The target is a bacterial ketosteroid isomerase-like protein.

Target sequence: MTPEECLRQYETASRNHDLDALLELIHDDAVYWFSNGTSHVGKPAIARAIRHNFETIEGEDYRILDPCWLIENDGCAVCTYRYEWAGKINGESMSGAGRGTCVMQRRGESWMVVHEHLSQGPAS

Starting nanobody, numbered sequentially along the chain: QVQLVESGGGLVQVGGSLRLSCVVSGSSVDLPFMGWYRQAPGKRREMVADISSPRGNVYAGSVKGRFTISRDNAKKTSYLQMNNVKPEDTGVYYCRLYDEESYWGQGTQVTVSS

Computed backbone of the complex, before any changes:
């Protein structure tokens, strides 16, 4: 599995709200910084945050766009990307966009996300 | 023991502003899963604002652009700034902390009068 393939599996699991599939791609000691300014340290905390998001947004379409691989070597991969989402909250259509940084560490023949840093898109 | 205490409710005139506060005790986390809900008489409790989403802060359509959720981690406090209030904003407002379980405050009454 390449880092790009791992990123696309992450995207697909996020779009499908497949928490089990997502958690298999996340390192036990990962650190996530969400675009709402919250910090989630360790896989149990990250899982709770993602589960809450999946319960809040119905019918979500989530896309990772324009990945740029800043580092890609045998043990470490780092990319930046844009994301877009659309879904329903309380029956009302909502959408948004932002940017992300993803840090991955190689684990055997796979890759694991060790850090995700999200921000909302450019203010203007 | 996690405890949530809402404050800042009261009587407010149509078009006015009010700021609700929710102080959390007994939690060691950075308030990652905070929300505000409200219940009007005879209606179900509904989500008003949520700060837990990785997609940013989210709002019910009826309050979007008028209400703002925020937090102060040093004070373990979440805020709901209510601007340009309308009669339909009348109700009991609850804060929610979601961890492994949901924790609710006792609620604070907001009454919008003309």
């Amino acid at each position: 599995m390449t880092p790009e393939e791992c990123l696309r599996q992450y995207e697909t699991a996020s779009r499908n709200h497949d928490l089990d599939a997502l958690l298999e791609l996340i390192h036990d000691d990962a650190v996530y910084w969400f675009s709402n300014g919250t910090s989630h340290v360790g896989k149990p905390a990250i899982a709770r945050a993602i589960r809450h998001n999946f319960e809040t947004i119905e019918g979500e379409d989530y896309r990772i766009l324009d990945p740029c691989w800043l580092i890609e070597n045998d043990g470490c991969a780092v990319c930046t990307y844009r994301y877009e989402w659309a879904g329903k909250i309380n029956g009302e259509s909502m959408s948004g966009a932002g940017r992300g940084t993803c840090v991955m560490q190689r684990r055997g023949e796979s890759w694991m996300v060790v850090h995700e840093h999200l921000s909302q898109g450019p203010a203007s | 023991q996690v405890q949530l205490v809402e404050s800042g409710g009261g009587l407010v005139q149509v078009g006015g502003s009010l700021r609700l506060s929710c102080v959390v005790s007994g939690s060691s986390v950075d308030l990652p899963f905070m929300g505000w809900y409200r219940q009007a008489p005879g209606k179900r409790r509904e989500m008003v604002a949520d700060i837990s989403s990785p997609r940013g802060n989210v709002y019910a359509g009826s309050v979007k652009g008028r209400f703002t959720i925020s937090r102060d981690n040093a004070k373990k406090t979440s805020y709901l700034q209510m601007n340009n209030v309308k009669p339909e904003d009348t109700g009991v407002y609850y804060c929610r902390l979601y961890d492994e379980e949901s924790y609710w405050g006792q609620g604070t009454q907001v009454t919008v009068s003309s």

All structures and binding effects here are computational predictions, not experimental measurements.

The binder's Pro32, in CDR1, only grazes target Thr38 and His40. Does P32N leave the target bound more firmly than the starting design does?

Prediction: Yes, more firmly, and this variant becomes the current lead. Asn32 packs against both residues and hydrogen-bonds to the backbone of target Ser39. Unlike proline, asparagine can donate hydrogen bonds, which probably suits this polar patch.

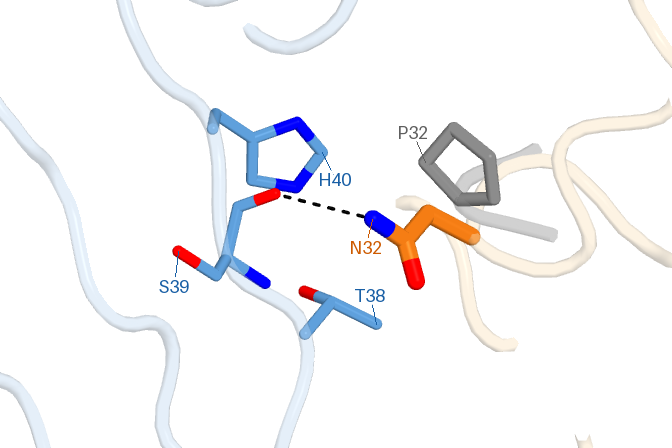
P32N beside target Thr38, Ser39 and His40, with the old side chain gray, the new one orange and target residues blue. These views use one predicted model apiece and draw its polar contacts as dashes; the text counts only contacts that most of the models share.

Val58, in the binder's CDR2, rests against target Ile89. Determine whether V58S retains, exceeds or falls short of the current lead's binding.

Prediction: It falls short. No reliable binding arrangement emerges. Small, polar serine is probably a poor partner for a hydrophobic isoleucine.

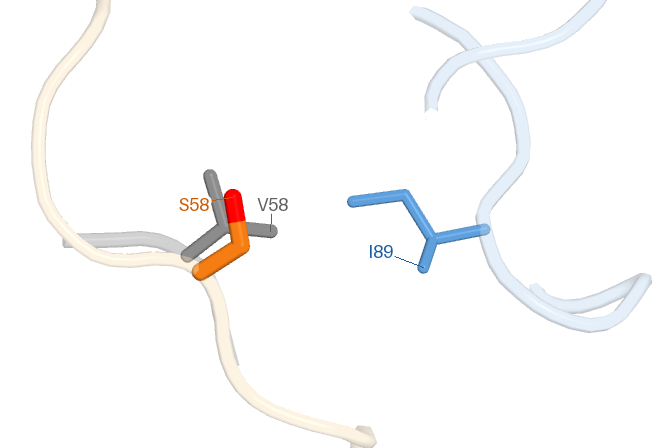
V58S beside target Ile89.

The binder's Gly56, in CDR2, brushes target Ser35, Asn36 and Gln120. Would dropping G56F from the panel mean missing a better binder?

Prediction: No, binding declines sharply. The complex cannot be modelled with confidence. The ring may lack room, or the loop may need a backbone shape that glycine adopts most easily.

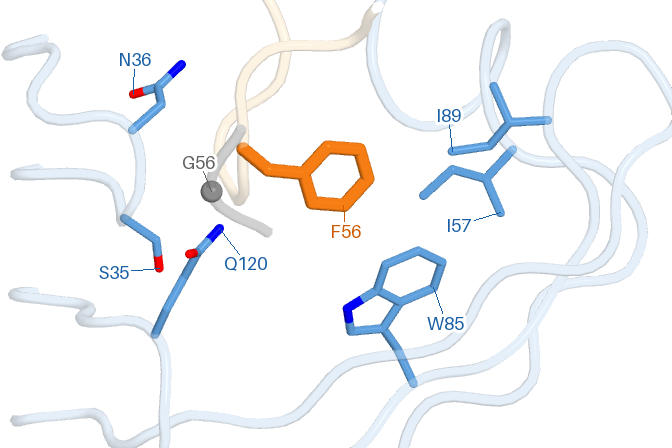
G56F near target Ser35, Asn36 and Gln120.

The binder's Asp50, in CDR2, packs against and hydrogen-bonds to His52 on a target helix. Does D50Y hold the target more firmly than the current lead?

Prediction: No, less firmly. The variant's placement is uncertain. A compact carboxylate is a good hydrogen-bond partner for histidine, and tyrosine may be unable to reproduce that pairing.

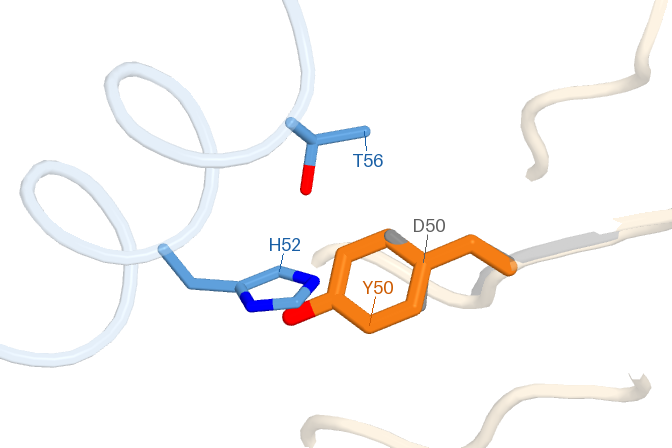
D50Y, laid onto the earlier design's pose, near target His52 and Thr56.

Arg55, in the binder's CDR2, forms a salt bridge with target Glu60 and lies against Tyr62 and Trp85. Does R55S retain, exceed or fall short of the current lead's binding?

Prediction: It falls short. Ser55 touches target Tyr83 and hydrogen-bonds to Trp85, while binder Pro54 gains hydrogen bonds to target Ser35. These apparently cannot replace a long cation that pairs with an acid amid aromatic rings.

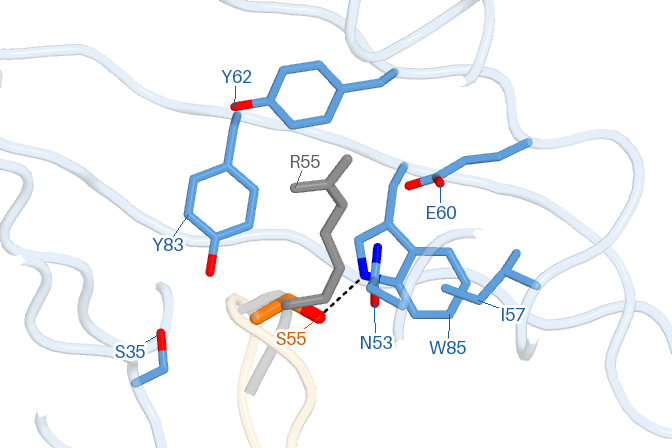
R55S with target Glu60, Tyr62, Tyr83 and Trp85.

The binder's Asn32 contacts target Thr38, Ser39 and His40, while its CDR3 Tyr98 packs on target His52 and makes a backbone hydrogen bond to Arg48. Would skipping N32D+Y98D mean missing a better binder?

Prediction: No, binding declines. No dependable complex emerges. Losing asparagine's hydrogen-bond donor or tyrosine's ring could be responsible, but the pair does not reveal which.

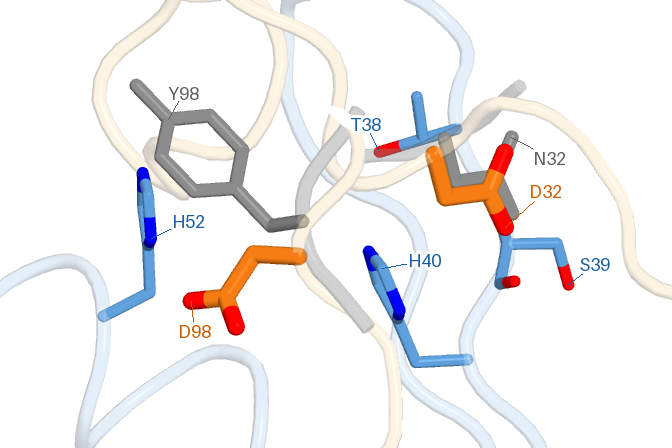
N32D+Y98D with target Thr38, Ser39, His40 and His52.

The binder's Arg55 still pairs with target Glu60 beside Tyr62 and Trp85. Is the target bound more firmly with R55Q?

Prediction: No, less firmly. The variant finds no convincing placement. Glutamine keeps some length and polarity but is neutral, suggesting that arginine's charge or full reach matters.

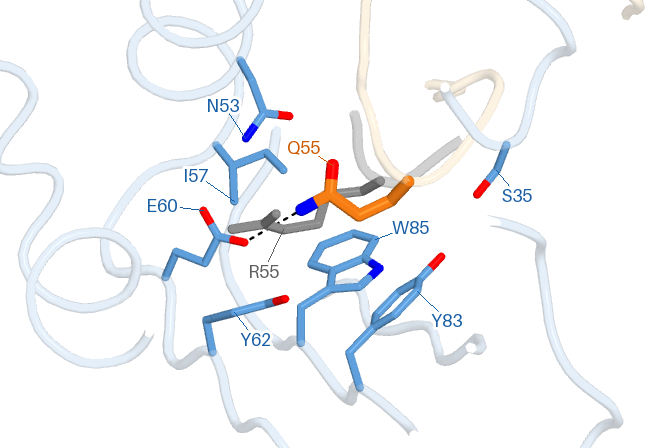
R55Q with target Glu60, Tyr62 and Trp85.

The binder's Phe33, in CDR1, packs against target His40, Arg48 and Ala49, and its CDR2 Ser52 against target His52. Determine how F33Y+S52T compares with the current lead.

Prediction: It exceeds the current lead's binding and takes its place. Tyr33 keeps the ring contacts and adds hydrogen bonds to target His40 and the Ala45 backbone, while Thr52 also reaches target Ala49. The added hydroxyl and methyl group may both help, though neither is tried alone.

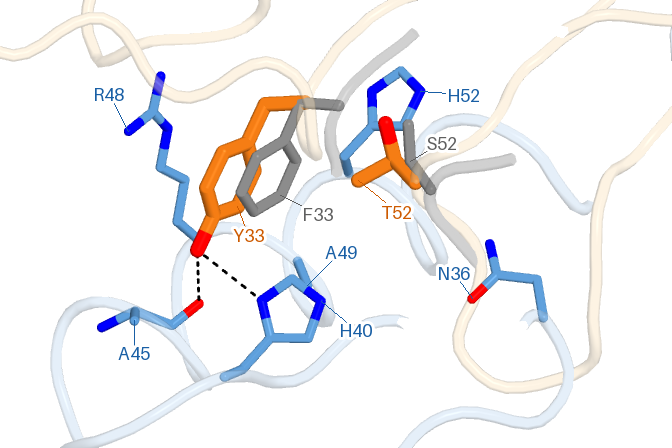
F33Y+S52T with target His40, Ala45, Arg48, Ala49 and His52.

The binder's Thr52 touches target Ala49 and His52. Its Tyr98 packs on that histidine and hydrogen-bonds to it, with a backbone hydrogen bond to target Arg48. Would omitting T52I+Y98F cost us a better binder?

Prediction: No, binding declines. Ile52 reaches nothing new, Phe98 keeps only the packing, and binder Tyr33 loses contact with target Ala45 and Ala49. The lost hydrogen bonds are a plausible cause, although either mutation could be responsible.

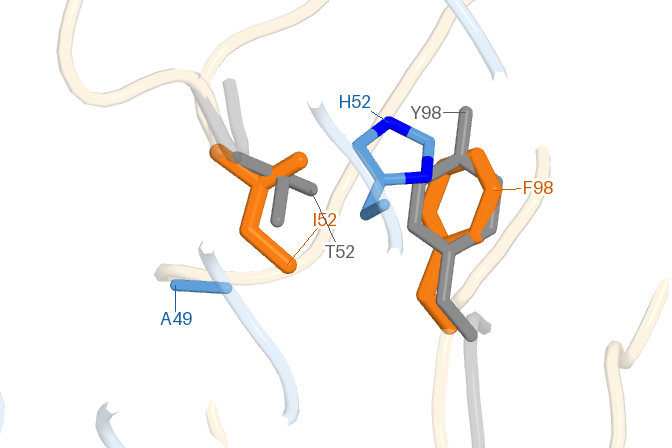
T52I+Y98F with target Ala49 and His52.

The binder's Gly56 skims target Ser35, Asn36 and Gln120, and its CDR3 Asp99 forms a salt bridge with target Arg48. Does G56Q+D99T bind more firmly than the current lead?

Prediction: No, much less firmly. The modelled complex is unreliable. Threonine cannot keep the salt bridge, but the earlier G56F result suggests that replacing glycine could be enough to explain the drop.

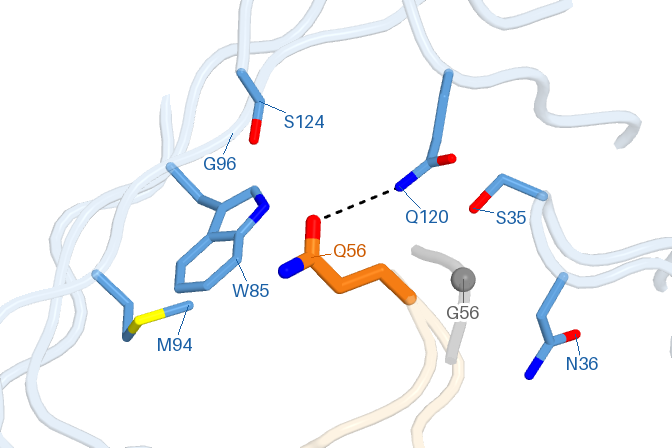
G56Q near target Ser35, Asn36 and Gln120.

The binder's Asp50 still hydrogen-bonds to target His52. Does D50V retain, exceed or fall short of the current lead's binding?

Prediction: It falls far short. No trustworthy arrangement is found. Valine is close to aspartate in size but has no polar group, which points to the carboxylate as the useful feature.

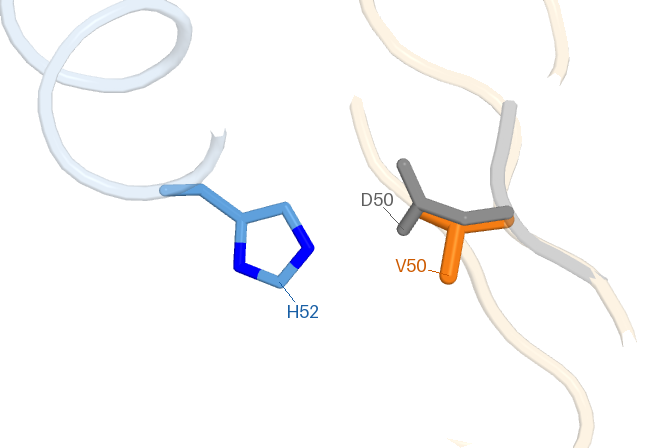
D50V, laid onto the earlier design's pose, beside target His52.

Ser53, in the binder's CDR2, hydrogen-bonds to target Asn53. Would leaving out S53L mean missing a better binder?

Prediction: Yes, keep it; it binds better and becomes the current lead. Leu53 packs against target Thr56 and Ile57, and its backbone hydrogen-bonds to Asn36. Burying nonpolar surface seems to outweigh losing serine's hydrogen bond and binder Tyr33's bonds to target His40 and Ala45.

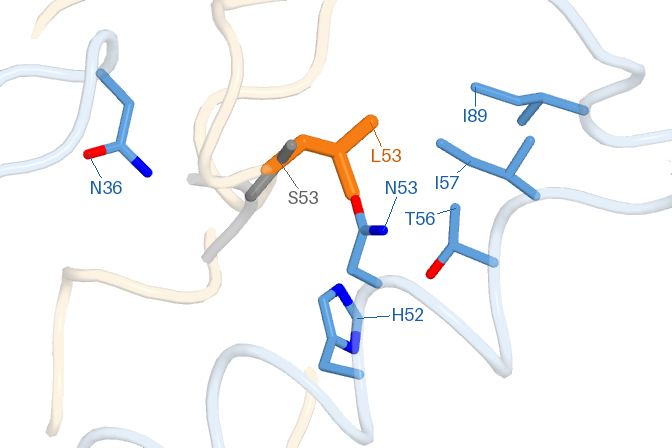
S53L with target Asn36, Asn53, Thr56 and Ile57.

In CDR2, the binder's Thr52 packs against and hydrogen-bonds to target His52. Its Pro54 touches target Phe34 and Asn53 and shares a backbone hydrogen bond with Ser35. Does T52L+P54L tighten the hold on the target?

Prediction: Yes, greatly, making this the current lead. Leu52 covers target His52, Thr56 and Ile57, while Leu53 leaves the latter two for Phe34, His40 and Ala49. Leu54 nestles among target Tyr32, Phe34, Ala49 and Ile50. The rearranged loop probably fills this largely hydrophobic region better, though neither mutation can be credited alone.

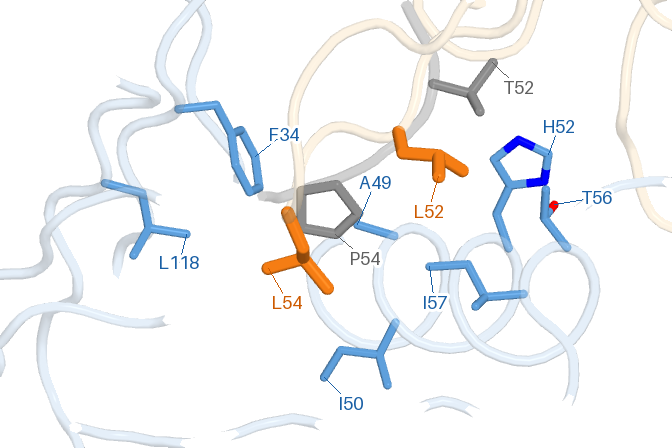
T52L+P54L with target Phe34, Ala49, Ile50, His52, Thr56 and Ile57.

The binder's Leu52 spans target His52, Thr56 and Ile57, while its Gly56 just reaches target Gln120. Determine how L52A+G56A compares with the current lead.

Prediction: Its binding falls far short. The nanobody shifts, Ala52 keeps only the histidine contact, and Ala56 makes just glancing contacts. Lost packing is a likely contributor, but even a methyl group at position 56 may disturb the loop.

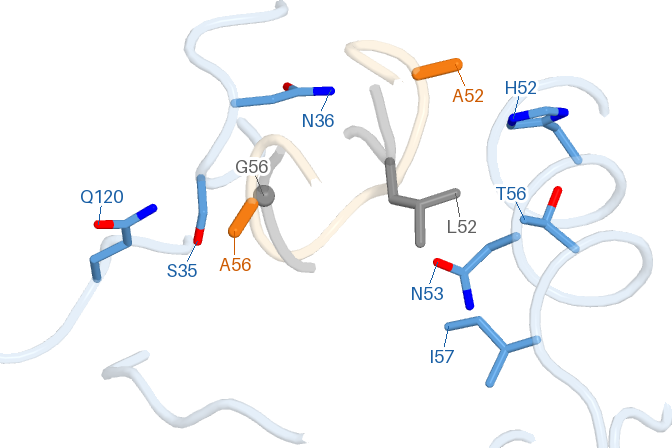
L52A+G56A with target Ser35, Asn36, His52, Thr56, Ile57 and Gln120.

The binder's Arg55 now lies against target Asn53, Tyr62 and Trp85, keeping its salt bridge to Glu60. Would dropping R55G mean overlooking a better binder?

Prediction: No, binding declines steeply. The variant cannot be placed reliably. Glycine gives up both charge and packing, so the neighboring leucines apparently do not make arginine dispensable.

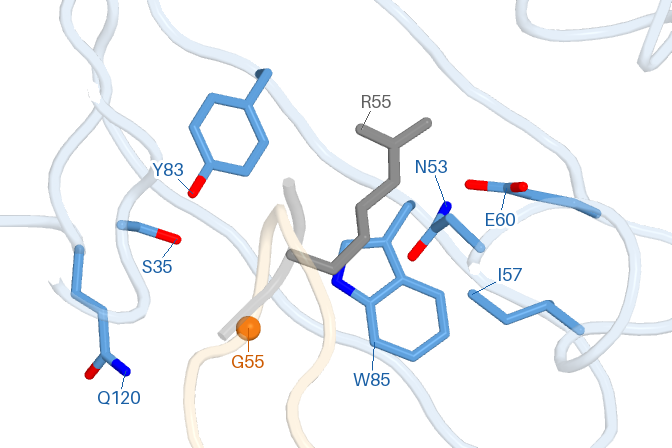
R55G with target Asn53, Glu60 and Trp85.

The binder's Leu52 packs on target His52, Thr56 and Ile57, and its Asp99 pairs with target Arg48. Does L52Q+D99E leave the target bound more firmly than the current lead does?

Prediction: No, much less firmly. Glu99 preserves the salt bridge, but Gln52 touches only Thr56, and binder Leu53 loses target His40. A polar amide in leucine's place is the likelier cause, though the longer acid may contribute.

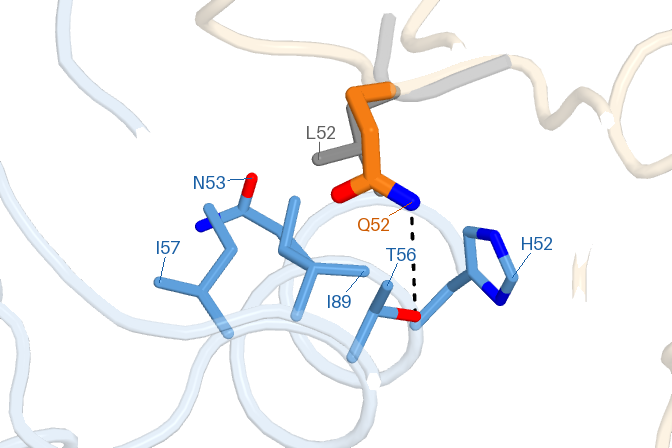
L52Q with target His52, Thr56 and Ile57.

The best design overall is the T52L+P54L variant, which differs from the start by P32N+F33Y+S52L+S53L+P54L. Its interface is modelled with confidence, and it is predicted to bind far better than the starting nanobody.

Final sequence: QVQLVESGGGLVQVGGSLRLSCVVSGSSVDLNYMGWYRQAPGKRREMVADILLLRGNVYAGSVKGRFTISRDNAKKTSYLQMNNVKPEDTGVYYCRLYDEESYWGQGTQVTVSS

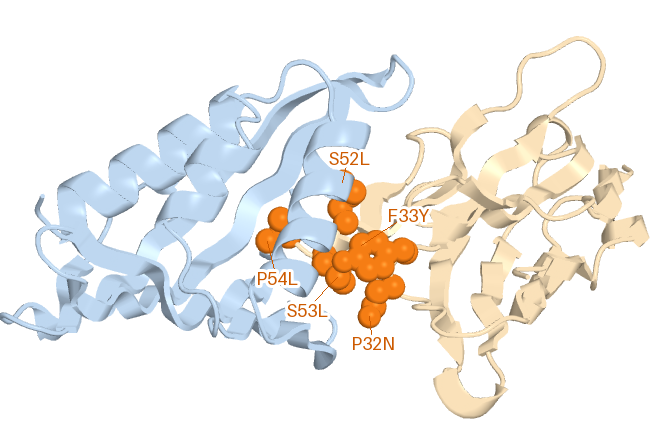
The final complex, with the target pale blue, the binder pale orange and side chains that differ from the start as orange spheres.

For this target, the predictions favor a hydrophobic CDR2 flanked by specific polar contacts. Leucines at binder positions 52 to 54 cover target Tyr32, Phe34 and the helix from Ala49 to Ile57, while binder Val58 meets target Trp85 and Ile89. Around them, the favored binder residues are Arg55 for target Glu60 and its aromatic neighbors, Asp50 and Tyr98 for target His52, Asn32 for target Asn36 and Thr38, and Tyr33 for target His40, Arg48 and Ala49. An acid at binder position 99 pairs with target Arg48.

The predictions argue against shorter, neutral residues at binder position 55, tyrosine or valine at 50, serine at 58, and replacing Gly56, even though it makes little contact. They also disfavor alanine or glutamine at 52, although the evidence for binder positions 33, 52, 54, 98 and 99 comes only from paired mutations.